The target is an XRE family transcriptional regulator from Pseudomonas, or possibly one domain of it. Its binding site combines a loop near the amino terminus, several strands and a helical face, with hydrophobic side chains set among many acidic ones.

Target sequence: MKRQDCVSCGMHNAMHWFEDRNFEVDFKALKKSVPRLSGWQCEACSEIELDPESAQRYSDASDELVYQSRREVANEMKRIRRKLHFTQRAAVELLSGGGHNAFSRYERAEIDPPKPLFVLMHLLDRHPELVEDIKSISEGKAPWHPPSPREGKHSLT

The starting design is a helical minibinder of 93 residues: SGEIDFKRTMKKIRRLKEKIKKNKDEKKPLQERIHNLIKMLVKPVLLDPEKVSKKEIKELIELLEELVKDEDIDEKLKEILKKMIKRAKKKLN

Predicted structure:
Amino acid sequence: MKRQDCVSCGMHNAMHWFEDRNFEVDFKALKKSVPRLSGWQCEACSEIELDPESAQRYSDASDELVYQSRREVANEMKRIRRKLHFTQRAAVELLSGGGHNAFSRYERAEIDPPKPLFVLMHLLDRHPELVEDIKSISEGKAPWHPPSPREGKHSLT
Amino acid sequence: SGEIDFKRTMKKIRRLKEKIKKNKDEKKPLQERIHNLIKMLVKPVLLDPEKVSKKEIKELIELLEELVKDEDIDEKLKEILKKMIKRAKKKLN
Repeated sequence: MKRQDCVSCGMHNAMHWFEDRNFEVDFKALKKSVPRLSGWQCEACSEIELDPESAQRYSDASDELVYQSRREVANEMKRIRRKLHFTQRAAVELLSGGGHNAFSRYERAEIDPPKPLFVLMHLLDRHPELVEDIKSISEGKAPWHPPSPREGKHSLT
Repeated sequence: SGEIDFKRTMKKIRRLKEKIKKNKDEKKPLQERIHNLIKMLVKPVLLDPEKVSKKEIKELIELLEELVKDEDIDEKLKEILKKMIKRAKKKLN
């Protein structure tokens, strides 16, 4: 039995060898099992030190989940844009701003969309009628202001 | 150890640190990888210091101190790094 000090907490002879242990990596809503890993675990602080091969396999699985997540975000951006009948150029002009290739890059998973844009896309997916309000704002109409009393008066609660 | 290239691994850790700045929502997996790579570098320094040059130990300490100061690194990890720094400094004269 090979016993070592813990590199994390310093407890003497606290690392115990394990093998054939399955680990789960997760990223956002995605999960993946990484089977038959080996390494050491500290009996004092519970820190795990995977052996080099196991650490690489764990890291590769984590990278795969991150990439899968980016592809799923890219697919959602594309699905919603197409549902709303926007070209990539129109979506930049109306929704995201920035460089004219921005939506192409989001949809190829080159970069993630900014969080506000991703949230806006999901709101438009659920409430496509809001596109008309967005067009009005984009056309230089007056900034949002409170509805007049007449507009909101039909329900006095 | 001949299994660990200190310079190459420290460069990788710095690239991962910069990647967190550009991809904040990926911080958790990136930081886990940084943490694992750090444990690989620190192990020979703390357990077999005669196999590591004093230059490599000093360079590792500088990297750990950079990470402790980094605003994107979690406080829990920073506390572990501080303990590692203290122990690694004892391996120098």

All structures and binding outcomes here are predicted from computed models of the complex, not measured. The starting binder meets the target mainly through helix 2, with some help from helix 4. Each trial mutates the best design so far, called the baseline, and is compared with it.

## Trial 1: Positions 43 and 87

We begin with two binder mutations, lysine 43 to histidine and arginine 87 to valine. Lys43, on helix 2, hydrogen-bonds to target Gln4, rests against Val7 and forms a salt bridge with Glu49. Arg87, on helix 4, hydrogen-bonds to the target backbone at Cys6 and Val7.

The variant is predicted to lower affinity sharply and is discarded. His43 hydrogen-bonds to target Gln4 and Glu49 but loses the salt bridge, while Val87 only grazes Gly10. Histidine is mostly uncharged and valine's side chain cannot hydrogen-bond, so either mutation could be responsible.

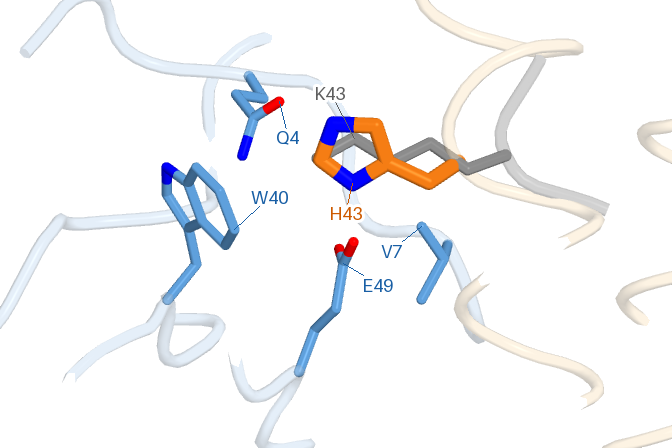
Lysine 43 to histidine, with the old side chain gray, the new one orange, and target Gln4, Val7, Trp40 and Glu49 blue. Here and below, any dashes link polar atoms that lie close in one sampled model; some don't hold up in repeat predictions, and the text doesn't count them.

## Trial 2: Position 32

Next comes glutamate 32 to isoleucine, on helix 2. Glu32 hydrogen-bonds to target Tyr58.

The mutation improves predicted binding and enters the baseline. Ile32 packs against the same tyrosine, suggesting that a nonpolar neighbour for this aromatic residue is worth more than the hydrogen bond.

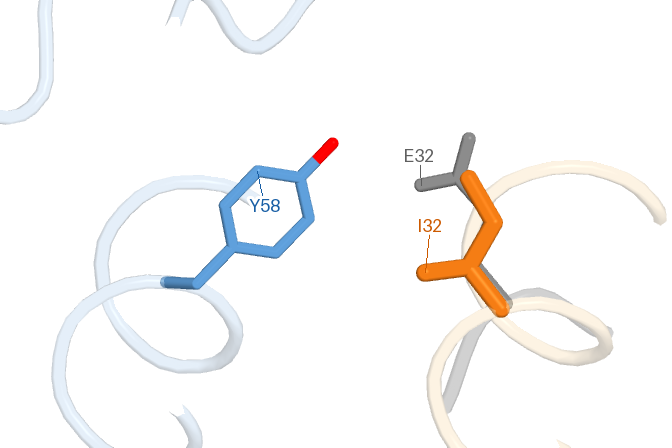
Glutamate 32 to isoleucine, beside target Tyr58.

## Trial 3: Position 39

Consider lysine 39 to isoleucine. From helix 2, Lys39 touches target Val7, pairs with Glu47 and hydrogen-bonds to the backbone of Ile48.

After this mutation, the binder is expected to lose a great deal of affinity, so the baseline stands. The model cannot place the variant reliably, leaving no new contacts to inspect. Isoleucine can make neither polar interaction, which probably explains the loss.

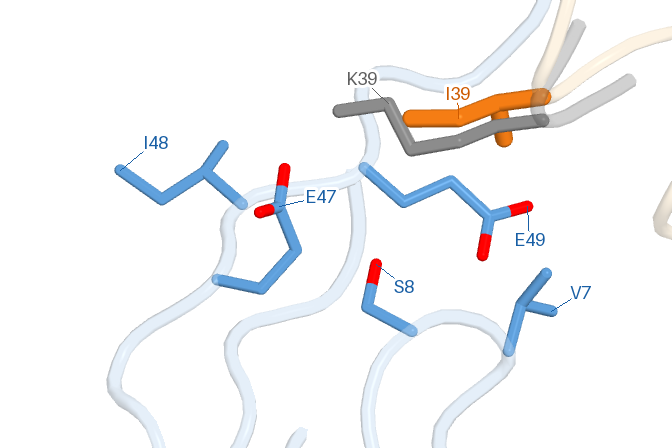
Lysine 39 to isoleucine, near target Val7, Glu47 and Ile48.

## Trial 4: Position 47

This trial changes leucine 47 to phenylalanine. Leu47, on helix 2, lies against target Asp5 and Val7.

For this binder, the mutation hinders predicted binding, and leucine stays. Phe47 gives up both contacts and merely brushes target Gln4. The rigid ring seems to fit this loop less well.

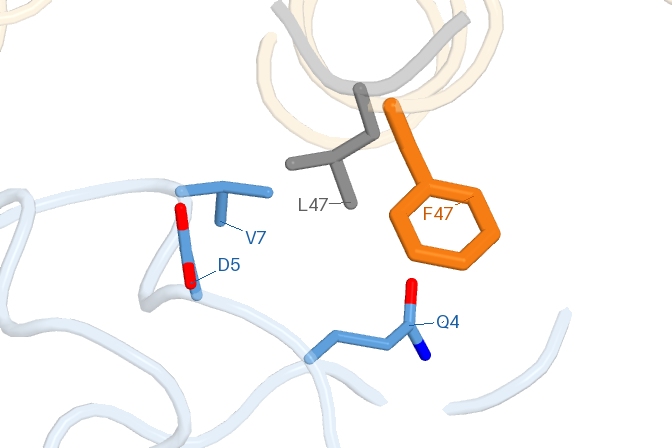
Leucine 47 to phenylalanine, with target Gln4, Asp5 and Val7.

## Trial 5: Position 43

Now take lysine 43 to arginine. Lys43 contacts target Gln4 and Val7, and both packs against Glu49 and pairs with its charge.

The binder carrying arginine is computed to underperform the baseline and is set aside. Arg43 keeps the hydrogen bond, the salt bridge and the Val7 contact, but no longer packs against target Glu49. Its broader tip may fit less neatly here, though such similar contacts explain little.

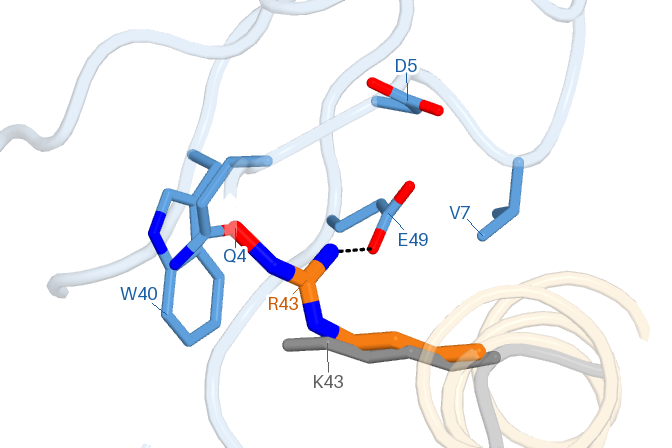
Lysine 43 to arginine, among target Gln4, Val7 and Glu49.

## Trial 6: Positions 46 and 84

Leucine 46 to valine comes with methionine 84 to glutamate. Leu46 on helix 2 and Met84 on helix 4 both touch target Val7.

The pair is predicted to be strongly affinity-lowering and is dropped. No dependable bound arrangement emerges. Shortening one hydrophobic side chain and charging another plausibly spoils the packing around Val7, but their effects cannot be separated.

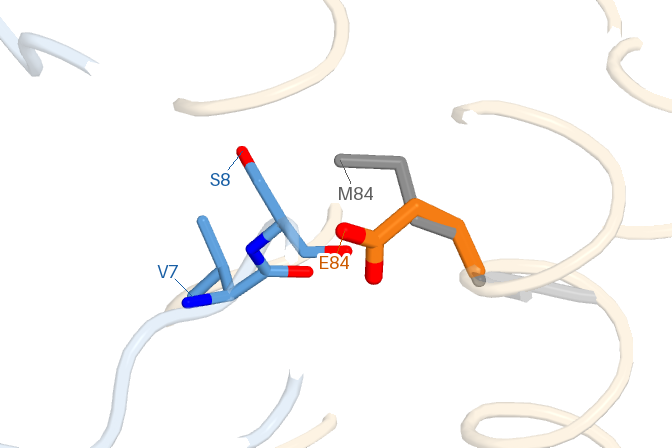
Methionine 84 to glutamate, with the variant laid onto the earlier design's pose, near target Val7 and Ser8.

## Trial 7: Positions 29 and 47

Here the mutations are proline 29 to leucine and leucine 47 to methionine, both on helix 2. Pro29 touches target Phe27, and Leu47 touches Asp5 and Val7.

Together they improve modelled binding and are carried forward. Leu29 meets target Phe27 and Ser62, Met47 stays against Asp5, and binder Asp25 gains contact with Phe27. Binder Lys28 loses its salt bridge to target Asp26. Leucine offers more hydrophobic surface than proline and suits a helix better, but methionine may also contribute.

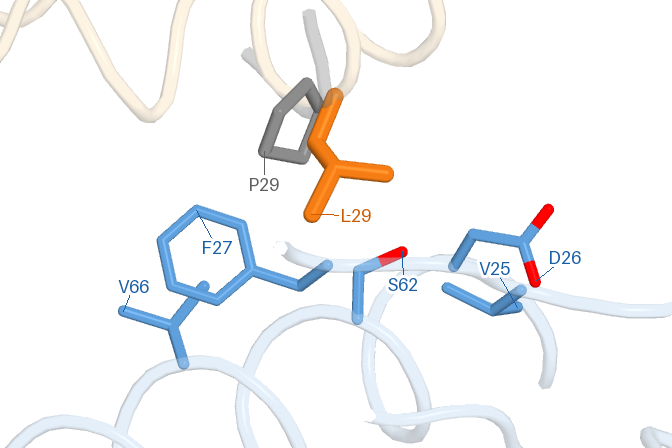
Proline 29 to leucine, with target Val25, Phe27 and Ser62.

## Trial 8: Positions 19 and 36

This trial combines lysine 19 to arginine with asparagine 36 to leucine. Lys19, on helix 1, has no lasting contact with the target. Asn36, on helix 2, only skims target Leu50 and Ala55.

After both mutations, the binder shows a predicted gain in affinity and becomes the baseline. Arg19 forms a salt bridge with target Asp63, and Leu36 settles against Leu50 and Tyr58. The gain could come from the new charge pair, the better-covered hydrophobic patch, or both.

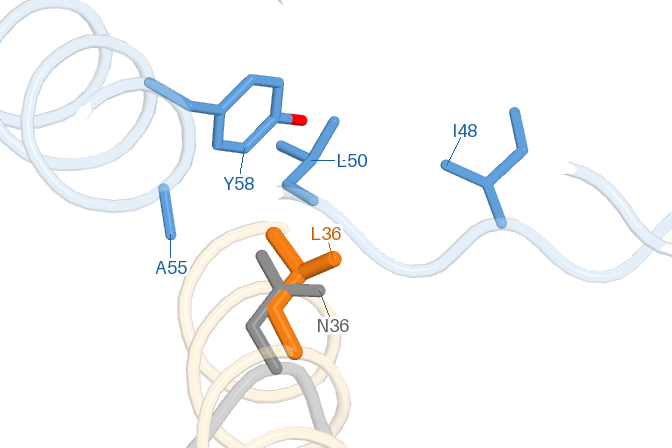
Asparagine 36 to leucine, beside target Leu50, Ala55 and Tyr58.

## Trial 9: Positions 25 and 39

Next are aspartate 25 to tyrosine and lysine 39 to asparagine. Asp25, on helix 2, touches target Phe27 and forms salt bridges with Lys28 and Arg70, though it lies near the like-charged Asp112. Lys39 engages target Val7, Glu47, Ile48 and Glu49.

For this binder, the pair is expected to hinder binding and is not kept. Tyr25 packs against target Phe27 and Lys28, while Asn39 hydrogen-bonds to Glu47 and the Ile48 backbone. Both positions lose their salt bridges, a likely source of the decline.

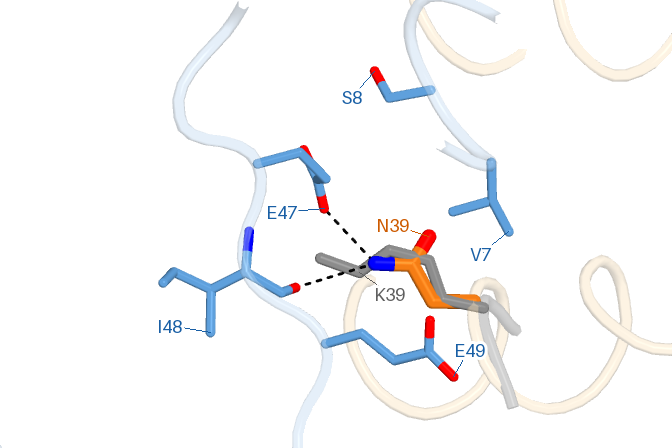
Lysine 39 to asparagine, near target Val7, Glu47 and Ile48.

## Trial 10: Positions 26 and 36

Glutamate 26 to arginine accompanies leucine 36 to valine. Glu26, on helix 2, lies against target Phe27 and Val66 and pairs with Arg70. Leu36 covers target Leu50 and Tyr58.

The resulting binder falls short of the baseline in predicted binding and is discarded. Arg26 finds target Asp63 but puts positive charge near Arg70, and binder Arg19 loses its own bridge to Asp63. Val36 scarcely reaches target Ala55. Repulsion and lost packing may both count.

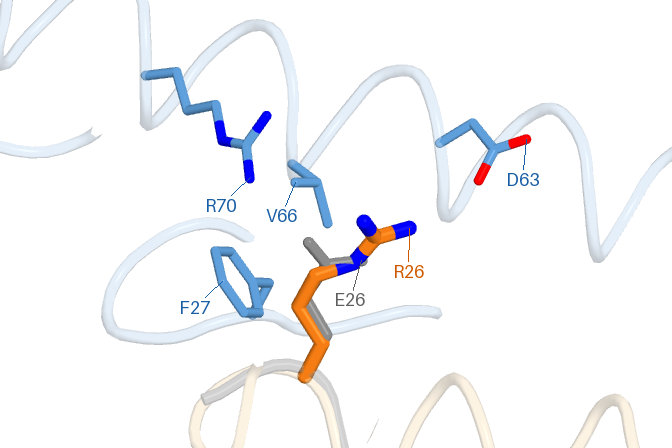
Glutamate 26 to arginine, with target Phe27, Asp63, Val66 and Arg70.

## Trial 11: Positions 29 and 84

Consider leucine 29 to arginine with methionine 84 to aspartate. In the current baseline, Leu29 rests on target Val25 and Phe27, and Met84 on Val7.

This variant is predicted to have far lower affinity, so neither mutation is kept. Its position on the target is uncertain. Both mutations put charge where hydrophobic groups met, and burying an unpaired charge is a plausible cost.

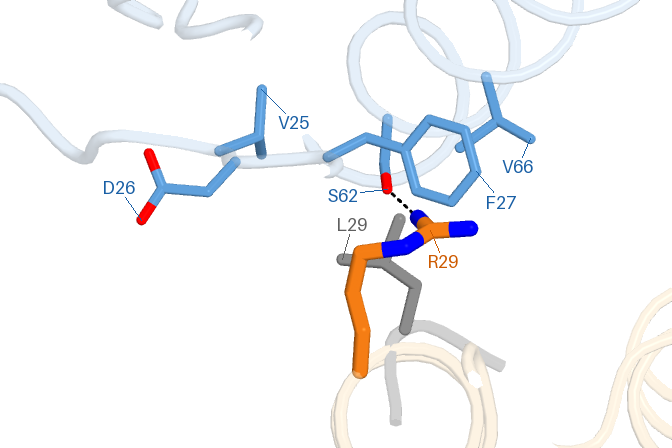
Leucine 29 to arginine, near target Val25, Phe27 and Val66.

## Trial 12: Positions 33 and 47

The mutations are arginine 33 to tyrosine and methionine 47 to isoleucine. Arg33, on helix 2, packs against target Tyr58, hydrogen-bonds to Ser59 and pairs with Asp63. Met47 touches target Asp5.

The pair greatly weakens predicted binding, and the baseline holds. Without a trustworthy model of this complex, we can only reason from chemistry: tyrosine cannot replace the salt bridge, and branched isoleucine may fit less easily than flexible methionine.

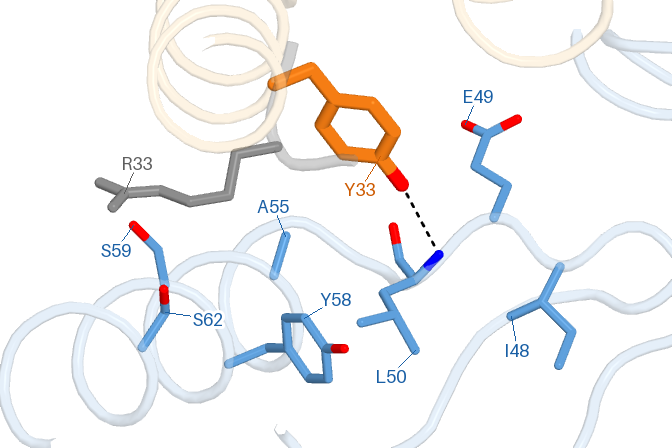
Arginine 33 to tyrosine, among target Leu50, Tyr58, Ser59 and Ser62.

## Trial 13: Positions 33 and 42

Arginine 33 to glutamate is joined by valine 42 to alanine. Arg33 engages target Tyr58, Ser59 and Asp63, while Val42, also on helix 2, touches Val7.

For this binder, the combination hinders computed binding and is dropped. Glu33 still hydrogen-bonds to target Ser59 but faces the like charge of Asp63, and Ala42 hardly reaches Val7. A new bridge from binder Lys12 to Asp63 apparently does not compensate.

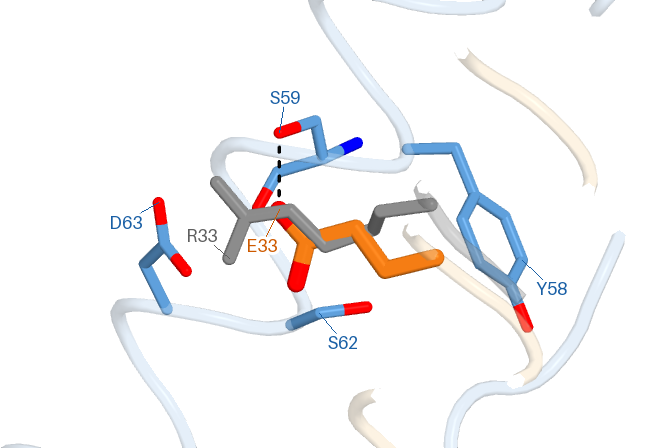
Arginine 33 to glutamate, with target Tyr58, Ser59 and Asp63.

## Trial 14: Position 87

Now take arginine 87 to lysine. Arg87 hydrogen-bonds to the backbone of target Val7.

The binder carrying lysine roughly matches the baseline in predicted binding, and arginine is retained. Lys87 makes only glancing contact with the target loop from Val7 to Gly10. The backbone hydrogen bond therefore seems dispensable, at least while the positive charge remains.

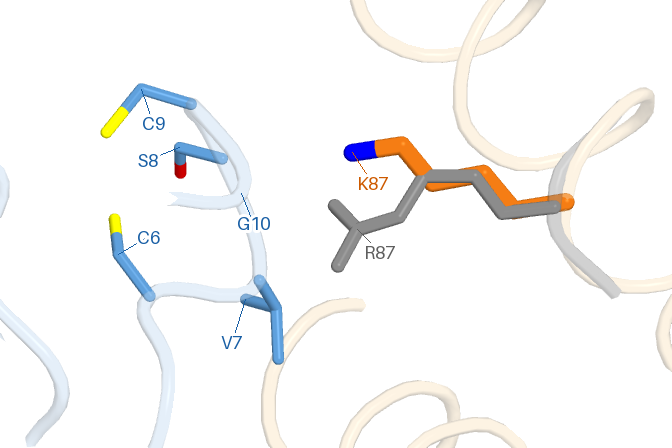
Arginine 87 to lysine, beside target Cys6 through Gly10.

## Trial 15: Positions 29 and 47

This trial pairs leucine 29 to phenylalanine with methionine 47 to glutamate. Leu29 touches target Val25 and Phe27, and Met47 touches Asp5.

The variant is predicted to lower affinity and is set aside. Phe29 extends its packing to target Asp26, Ser62 and Val66, while Glu47 leaves Asp5 and hydrogen-bonds to Gln4. Binder Arg19 loses its bridge to target Asp63. That loss, or added negative charge near an acidic loop, may outweigh the broader packing.

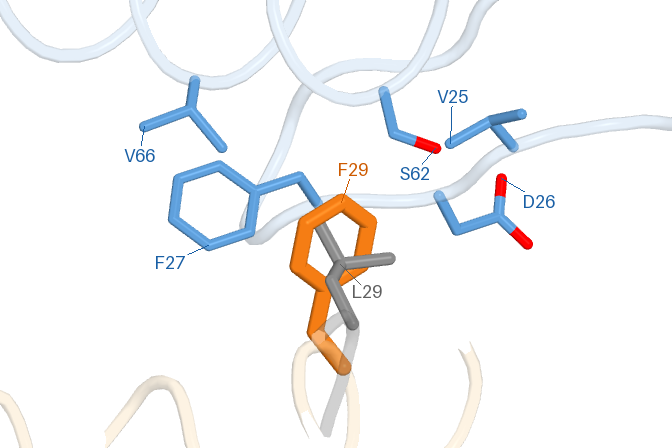
Leucine 29 to phenylalanine, with target Val25, Asp26, Phe27, Ser62 and Val66.

## Trial 16: Positions 39 and 43

Here lysine 39 to asparagine meets lysine 43 to arginine. Both lysines touch target Val7. Lys39 also bonds to target Glu47 and the Ile48 backbone, and Lys43 to Gln4 and Glu49.

The pair has essentially no effect on predicted binding, so the baseline stays. Asn39 keeps its packing but loses its polar bonds. Arg43 preserves the old contacts and adds a hydrogen bond to the backbone of target Asp5, which may offset the loss. Since arginine alone lowered predicted affinity in an earlier baseline, its effect appears to depend on context.

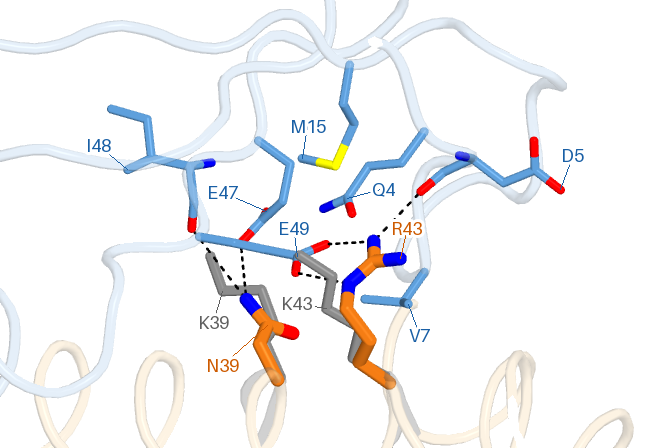
Lysine 43 to arginine and lysine 39 to asparagine, with target Gln4, Asp5, Val7, Glu47 and Glu49.

## What the target wants

The best design is the one from trial 8, predicted to bind far better than the start, with a confidently modelled interface. It carries lysine 19 to arginine, proline 29 to leucine, glutamate 32 to isoleucine, asparagine 36 to leucine and leucine 47 to methionine.

Final sequence: SGEIDFKRTMKKIRRLKERIKKNKDEKKLLQIRIHLLIKMLVKPVLMDPEKVSKKEIKELIELLEELVKDEDIDEKLKEILKKMIKRAKKKLN

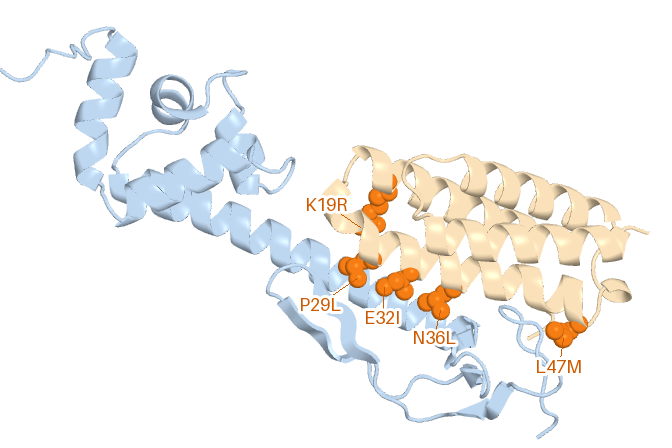
The whole final complex, with the target pale blue, the binder pale orange and side chains that differ from the start as orange spheres.

The predictions favor a hydrophobic strip along binder helix 2: Leu29 on target Val25 and Phe27, Ile32 on Tyr58, and Leu36 on Leu50 and Tyr58. Of these, only Ile32 has its benefit isolated. At the target's amino-terminal loop, the favored design keeps binder Val42 and Met84 against Val7, and leucine or methionine appears to suit binder position 47.

Around this packing, the predictions favor complementary charges. Binder Asp25 and Glu26 face the target's basic Lys28 and Arg70, binder Arg19 and Arg33 meet Asp63, and binder Lys39 and Lys43 pair with Glu47 and Glu49. Position 39 seems to need polarity more than charge itself, and position 87 accepts arginine or lysine.

As single mutations in the binder, the predictions disfavor isoleucine at 39, phenylalanine at 47 and arginine at 43. On the less direct evidence of paired mutations, they also argue against charge at 29, 47 or 84, shorter side chains at 36, 42 or 46, and removing or reversing the charges at 25, 26, 33 or 43.